A nanobody against a GntR-type helix-turn-helix domain

A surface that mixes charged and greasy side chains poses a double problem: a binder must cover the nonpolar groups without stranding the charges beside them. The site considered here, on an HTH gntR-type domain-containing protein from a Deltaproteobacteria bacterium, sets several arginines and a glutamate next to aromatic rings and a leucine. All structures here come from modelling, and every effect on binding is predicted from those models rather than measured.

Target sequence: MERISLSEWVYFRLKKAIEGGAIKPGTRLMEVHLARKLGVSRTPVREALLRLVSEGCVKWVPFRGFYVRGEKDGGPLGPQGPARRSP

Starting nanobody: QVQLQESGGGLVQAGGSLRLSCAASGSTSSILVMGWYRQAPGKEREQVAGIINFGTTSYADSVKGRFTISRDNDTVYLQMNSLKPEDTAVYYCAASLPEDDIDSGEPAYWGQGTQVTVSS

In silico complex, binder last:
């Protein structure tokens, strides 16, 4: 089996989960949570998420985080906190 | 502690252009995320644009196609074209470092703001 980097390993895991429907559109992908779940540091997670953004699978919202594309997304967070959205 | 200094604001007629700059200083590490917010009188501060590292950008829907964010080292720029009166606001530079929580919904550092006024 060929060696792959941690960021490539994380990328393939996330891409498979998104394309297979295990991670649904609109889901917020948080670096700390994913790093803990996958047993890696935040850096390879960030690299993988940015690759998914470049491919159009994931959307990045400045200072709020990463979201799986495909459904209605909220606007940017207000200054009061994360994840607040207008209905 | 990072300090952010905005410049380039001013008065411009509708349809005109401005370029905002924000220089960051005081950081011992490369800044990870830089961006712009704006706040009109009596309104909540809203996200305008952001750039992570030197490549990935994001824009609020209200400014897509008119505004362009770019970055050179620890200076971020906002090119604002086709300006409208509703773009009138104080524009704030914002930043976070790699060690900051970039998913918290709040930038780690804020500038003091620069006024942009678009007359009809």
């Amino acid at each position: 089996m060929e060696r792959i980097s941690l960021s490539e390993w994380v990328y393939f895991r996330l891409k498979k989960a998104i394309e297979g429907g295990a991670i649904k559109p609109g889901t917020r992908l948080m670096e700390v949570h994913l790093a803990r779940k996958l047993g890696v540091s935040r850096t390879p997670v960030r690299e993988a998420l940015l690759r998914l953004v470049s491919e159009g699978c994931v959307k990045w919202v400045p200072f709020r985080g990463f979201y799986v594309r495909g459904e209605k997304d909220g606007g940017p967070l207000g200054p009061q906190g994360p994840a607040r959205r207008s209905p | 502690q990072v300090q952010l200094q905005e410049s380039g604001g001013g008065l411009v007629q509708a349809g005109g252009s401005l370029r905002l700059s924000c220089a960051a200083s005081g950081s011992t590490s490369s800044i990870l995320v830089m961006g712009w917010y704006r706040q009109a009188p009596g309104k909540e501060r809203e996200q305008v644009a952001g750039i992570i590292n030197f490549g990935t950008t994001s824009y609020a829907d209200s400014v897509k196609g008119r505004f362009t964010i770019s970055r050179d080292n620890d200076t971020v720029y906002l090119q604002m074209n086709s300006l409208k009166p509703e773009d009138t606001a104080v524009y704030y530079c914002a930043a976070s470092l790699p060690e900051d929580d970039i998913d918290s919904g709040e930038p780690a550092y804020w500038g003091q703001g620069t006024q942009v006024t678009v007359s009809s």

Numbering is sequential along each chain and follows no antibody scheme. At the start, nanobody V33, Y37, A94, S96 and P107 surround target F63, while nanobody I52 and S58 lie against target W60. The CDR3 backbone hydrogen-bonds to target R28, R42 and R46. Each round alters the baseline, the best design so far, and all substitutions are in the nanobody.

Round 1 introduces I51T in CDR2, and predicted affinity increases. Both side chains only graze target W60, but framework Q47 gains a hydrogen bond to the backbone of target P62. The benefit may therefore be indirect, through how the nanobody settles. T51 joins the baseline.

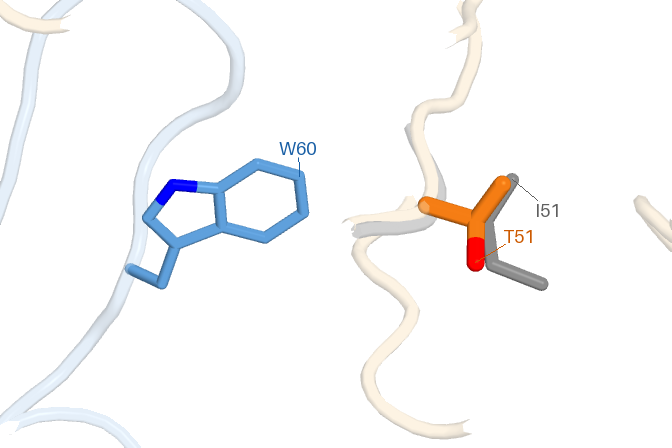
I51T beside target W60, with the old side chain gray, the new one orange and target residues blue. In every panel, a dashed line is a polar contact in that particular model; a bond that most other predictions lack is treated as absent in the text.

In round 2, E106D in CDR3 gives a poorer predicted binder. The shorter acid has as little contact with target F63 as the longer one. Elsewhere, Q47 loses its new hydrogen bond and nanobody T56 leaves target L50, suggesting an effect that spreads across the interface. E106 stays.

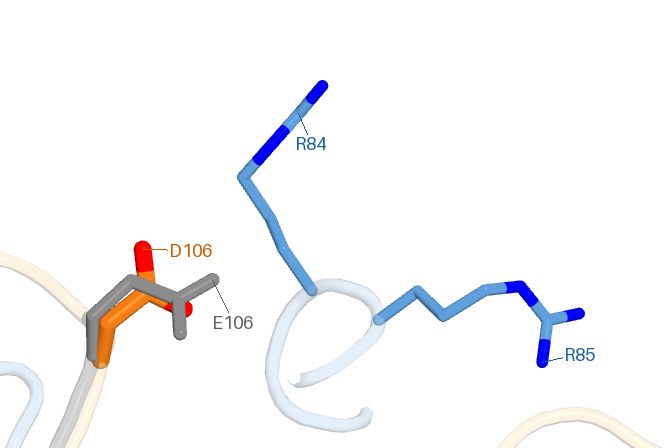
E106D with target R84 and R85, the old binder laid onto the new pose.

Round 3 pairs D100A/P107T in CDR3, and predicted affinity is far lower. In the baseline, the D100 backbone hydrogen-bonds to target R42 and P107 rests on target F63. The variant has no reliable pose. Losing a charge near arginine or losing proline's rigidity could be responsible, and neither substitution is kept.

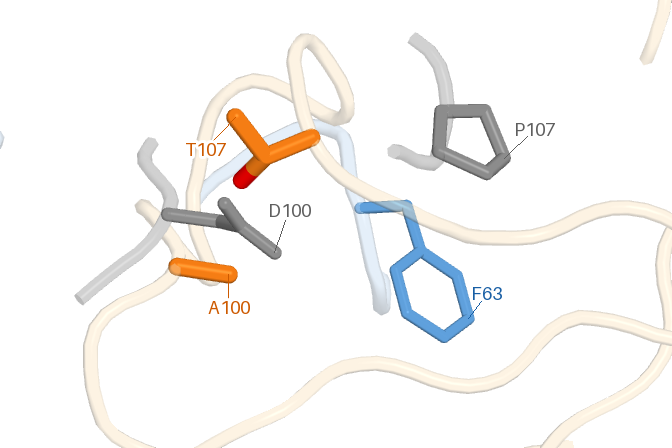
D100A/P107T, shown with target F63.

Round 4 tries D100G/P107K, which is predicted to destabilize the complex greatly. Again the model cannot place the nanobody with confidence. Glycine may loosen the loop, and lysine puts a charge where a ring met target F63, but their effects cannot be separated. The baseline stands.

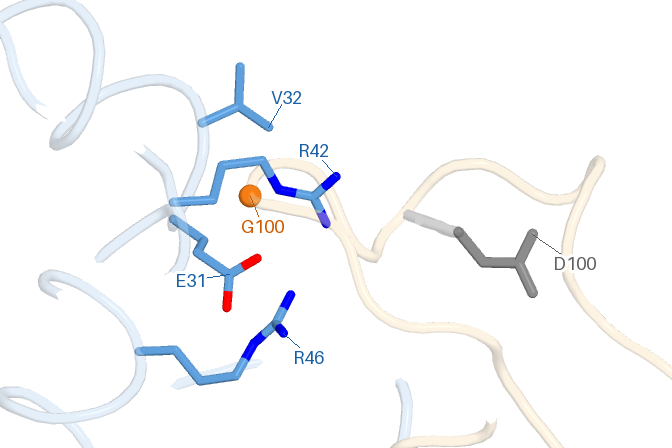
D100G near target E31, V32, R42 and R46, the variant laid onto the earlier design's pose.

With T51I/S96Q in round 5, the modelled interaction gets weaker. Position 51 still hardly reaches target W60, and glutamine in CDR3 contacts target F63 as serine did. Nanobody E99 gains a backbone hydrogen bond to target R42 and D103 meets target M30, while T56 loses target L50. Since the pair reverses round 1, glutamine need not be the cause. Both are dropped.

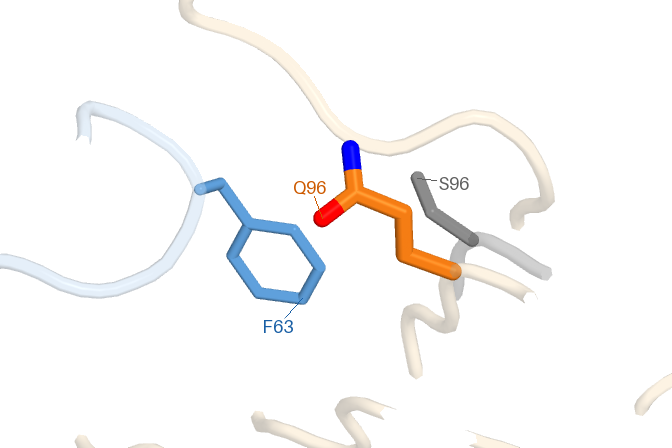
S96Q, shown with target F63.

Round 6 combines G55R/P98E, and predicted affinity is higher. Position 55 in CDR2 has no lasting target contact before or after. In CDR3, the P98 backbone hydrogen-bonded to target R42 and R46, whereas E98 only brushes them. These contacts do not explain the gain, although an acid near two arginines could offer longer-range attraction. Both substitutions are carried forward.

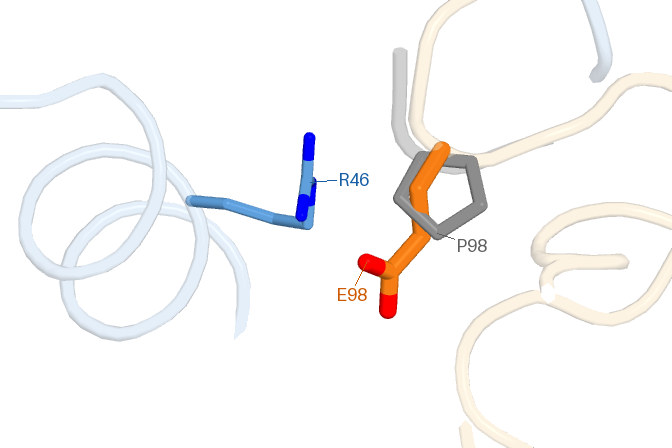
P98E, shown with target R46.

D101N, in round 7, leaves predicted affinity essentially unchanged. Neither the acid nor the amide engages the target consistently, so this CDR3 charge appears dispensable. The baseline keeps D101.

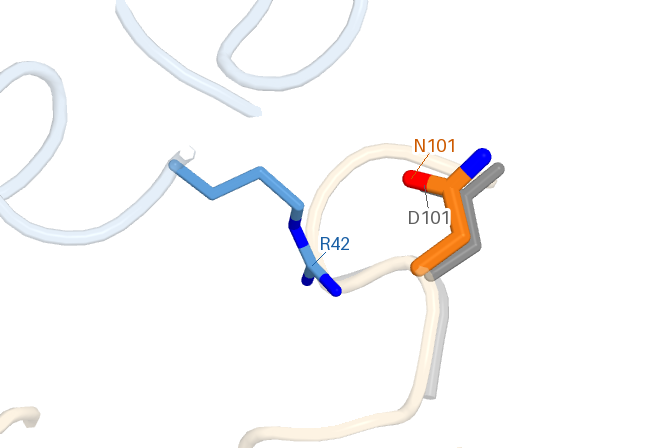
D101N, shown with target R42.

Round 8 makes S104T in CDR3, and predicted affinity decreases. Both residues lie at the fringe of target R28 and F63, so the contacts offer no explanation. Threonine's branching might strain the local loop shape. S104 remains.

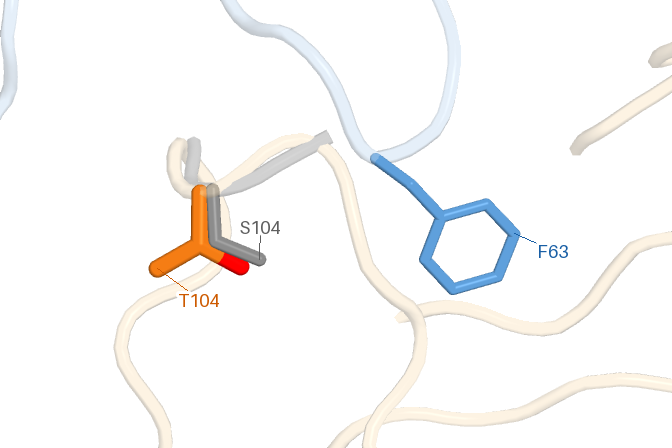
S104T, shown with target F63.

In round 9, L32S/S58Y/S96T/D103H yields a poorer predicted binder. Serine in CDR1 gives up most of leucine's contact with target R46. Y58 spreads over target W60, V61 and P62 but lacks serine's hydrogen bond to the W60 backbone, and T96 stays on target F63.

H103 keeps the backbone bond to target R28, trades a bond to the target E31 backbone for one to W60, and lies along target F63 through F66. Nanobody E98 gains a salt bridge to target R46, but D100 loses its bond to R42 and I102 leaves E31. The new contacts evidently do not repay the losses, and the set is discarded with no single cause identified.

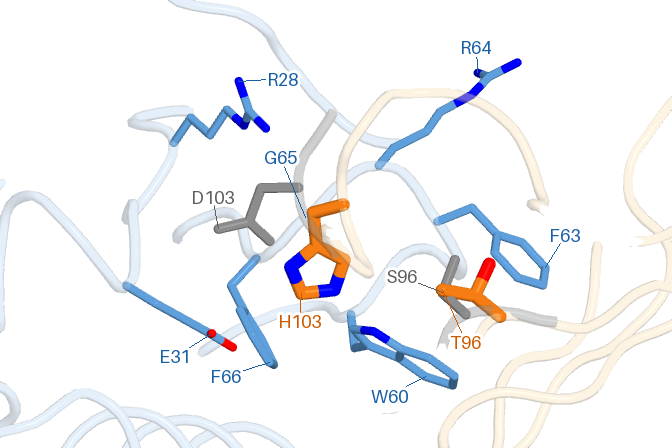
D103H and S96T with target R28, E31, W60, F63, R64, G65 and F66.

Round 10 tests V33P/D100R, and the modelled interaction gets much weaker, with no dependable pose. V33 in CDR1 had touched both target W60 and F63, and proline may distort the backbone there. Arginine at 100 could also be repelled by target R42. Neither is adopted.

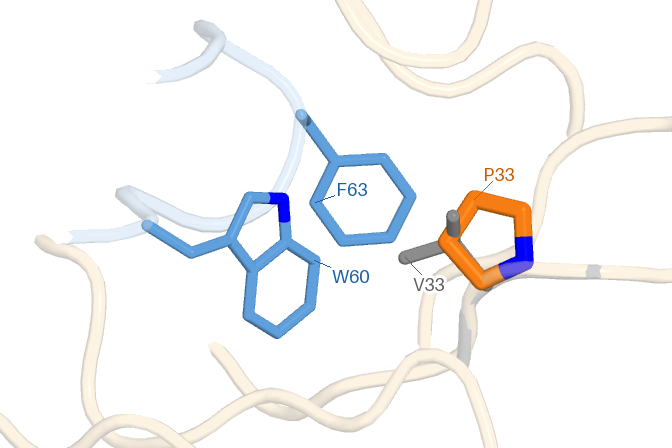
V33P near target W60 and F63, the variant laid onto the earlier design's pose.

In round 11, V33I makes no appreciable difference to predicted affinity. Isoleucine meets target W60 and F63 just as valine does, so there seems to be room for an extra carbon but no reward for it. V33 is retained.

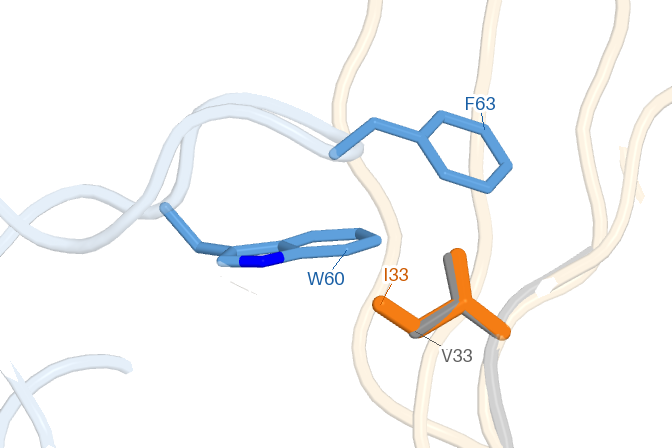
V33I with target W60 and F63, the old binder laid onto the new pose.

Round 12 brings S58G/S96L, and predicted affinity stays about level. Glycine in CDR2 surrenders the hydrogen bond to target W60 and most of the packing on W60 and P62, while leucine takes serine's place against target F63. The nanobody shifts: I52 and N53 reach target L50, T56 reaches W60, and G105 loses its backbone bond to F63. Gains and losses appear to cancel, and the baseline is unchanged.

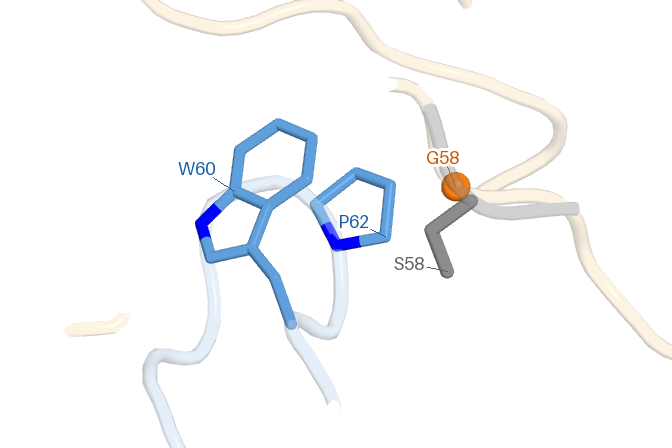
S58G, shown with target W60 and P62.

With T51W/T57S/S58F/G105W in round 13, predicted affinity decreases sharply, and no credible pose emerges. T51 and T57 had only skimmed target W60, while S58 and G105 hydrogen-bonded to the target backbone at W60 and F63. Three new aromatic rings may crowd this region, though none can be blamed alone. All four substitutions are set aside.

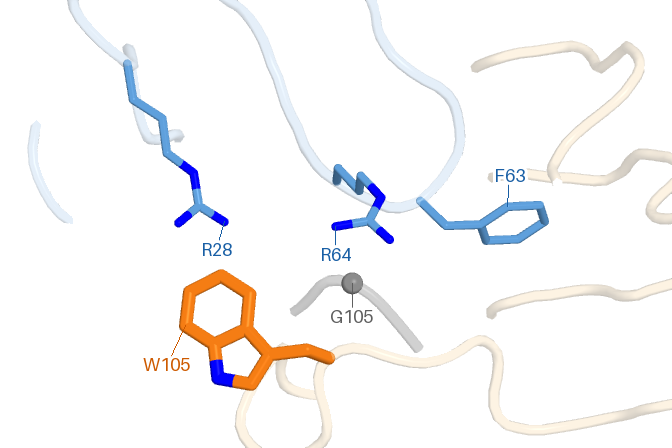
G105W near target R28, F63 and R64, the variant laid onto the earlier design's pose.

Round 14 joins A94G/G105E in CDR3, giving a far poorer predicted binder. Without its methyl group, position 94 nearly loses target F63, and S96 comes off that ring too. E105 forms a salt bridge to target R28 in place of glycine's backbone bond to F63. Nanobody I52 gains target L50, and D103 gains contacts with target E31 and V32. These additions apparently cannot offset a looser grip on F63, and the pair is dropped.

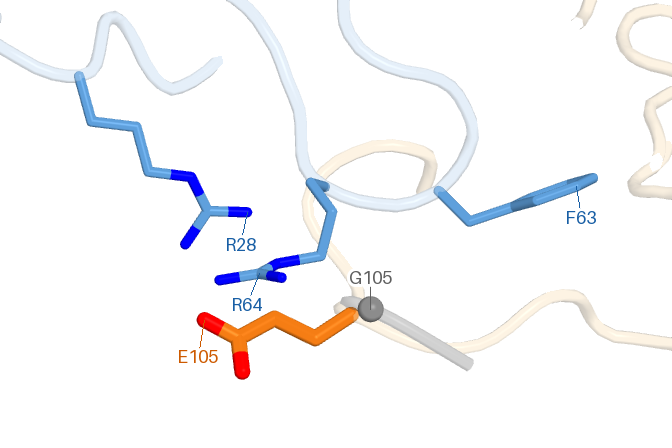
G105E, shown with target R28, F63 and R64.

In round 15, L32P/S58G/S96L/L97S is predicted to stabilize the complex. Proline preserves leucine's packing on target R46, G58 largely withdraws from target W60 and P62, and L96 contacts target F63. Position 97 has no persistent contact as either residue. The pose moves, bringing nanobody I52 onto target F66, N53 onto L50 and E98 into a salt bridge with R42, while the backbone bonds of D100 and G105 disappear.

Because S58G/S96L was neutral on this same baseline, the gain seems to require L32P, L97S or both, perhaps together with that pair. Proline may stiffen CDR1, and serine may suit a position with little to pack against. All four enter the baseline.

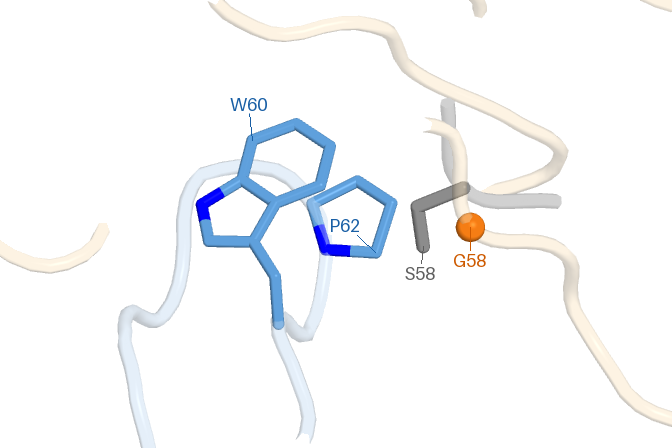
S58G, shown with target W60 and P62.

Round 16 applies N53V/E98Y, and predicted affinity is much lower, with no trustworthy pose. N53 in CDR2 had rested on target L50, while E98 formed salt bridges with target R42 and R46. Tyrosine cannot supply that charge, a plausible cause, although valine may contribute. Neither is kept.

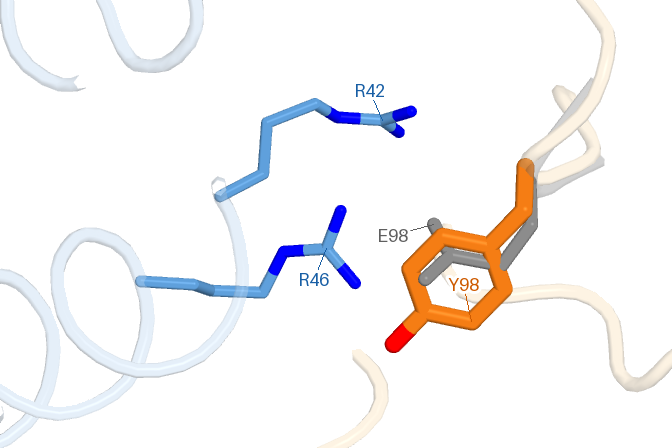
E98Y near target R42 and R46, the variant laid onto the earlier design's pose.

The best design overall comes from round 15 and carries L32P/I51T/G55R/S58G/S96L/L97S/P98E. It is a far better predicted binder than the start, with a moderately confident modelled interface.

Final nanobody: QVQLQESGGGLVQAGGSLRLSCAASGSTSSIPVMGWYRQAPGKEREQVAGTINFRTTGYADSVKGRFTISRDNDTVYLQMNSLKPEDTAVYYCAALSEEDDIDSGEPAYWGQGTQVTVSS

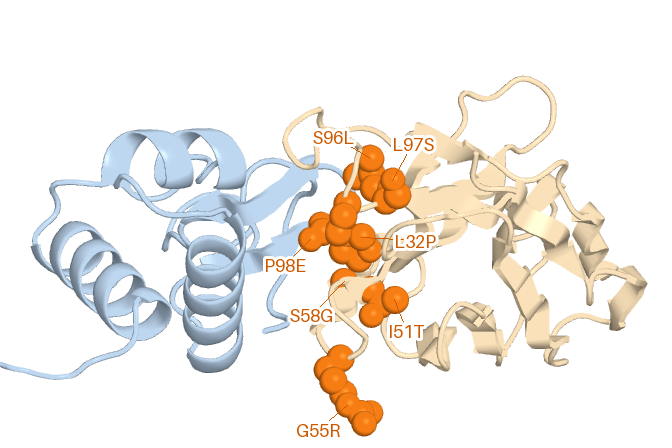
The whole final complex, with the target pale blue, the binder pale orange and side chains that differ from the start as orange spheres.

The predictions favor a close, largely nonpolar enclosure for target F63, built from nanobody V33, Y37, A94, L96 and P107. Valine or isoleucine serves at 33. Nanobody I52 covers target R46, W60 and F66, N53 and T56 rest on L50, and Q47 meets P62. On the charged side, the models favor an acid at 98 between target R42 and R46, with nanobody P32 against R46. Nanobody D103 hydrogen-bonds to target R28 and the backbone of E31 and V32, with I102 alongside on E31.

The predictions also favor threonine at 51, serine at 104 and glutamate at 106, despite their marginal contacts. They caution against aromatic bulk at 58 and against replacing A94, D100, G105 or P107, though these changes were tested only in combination. An added salt bridge or a wider footprint does not by itself raise predicted affinity; the favored design keeps both the aromatic patch covered and the arginine pair matched with negative charge.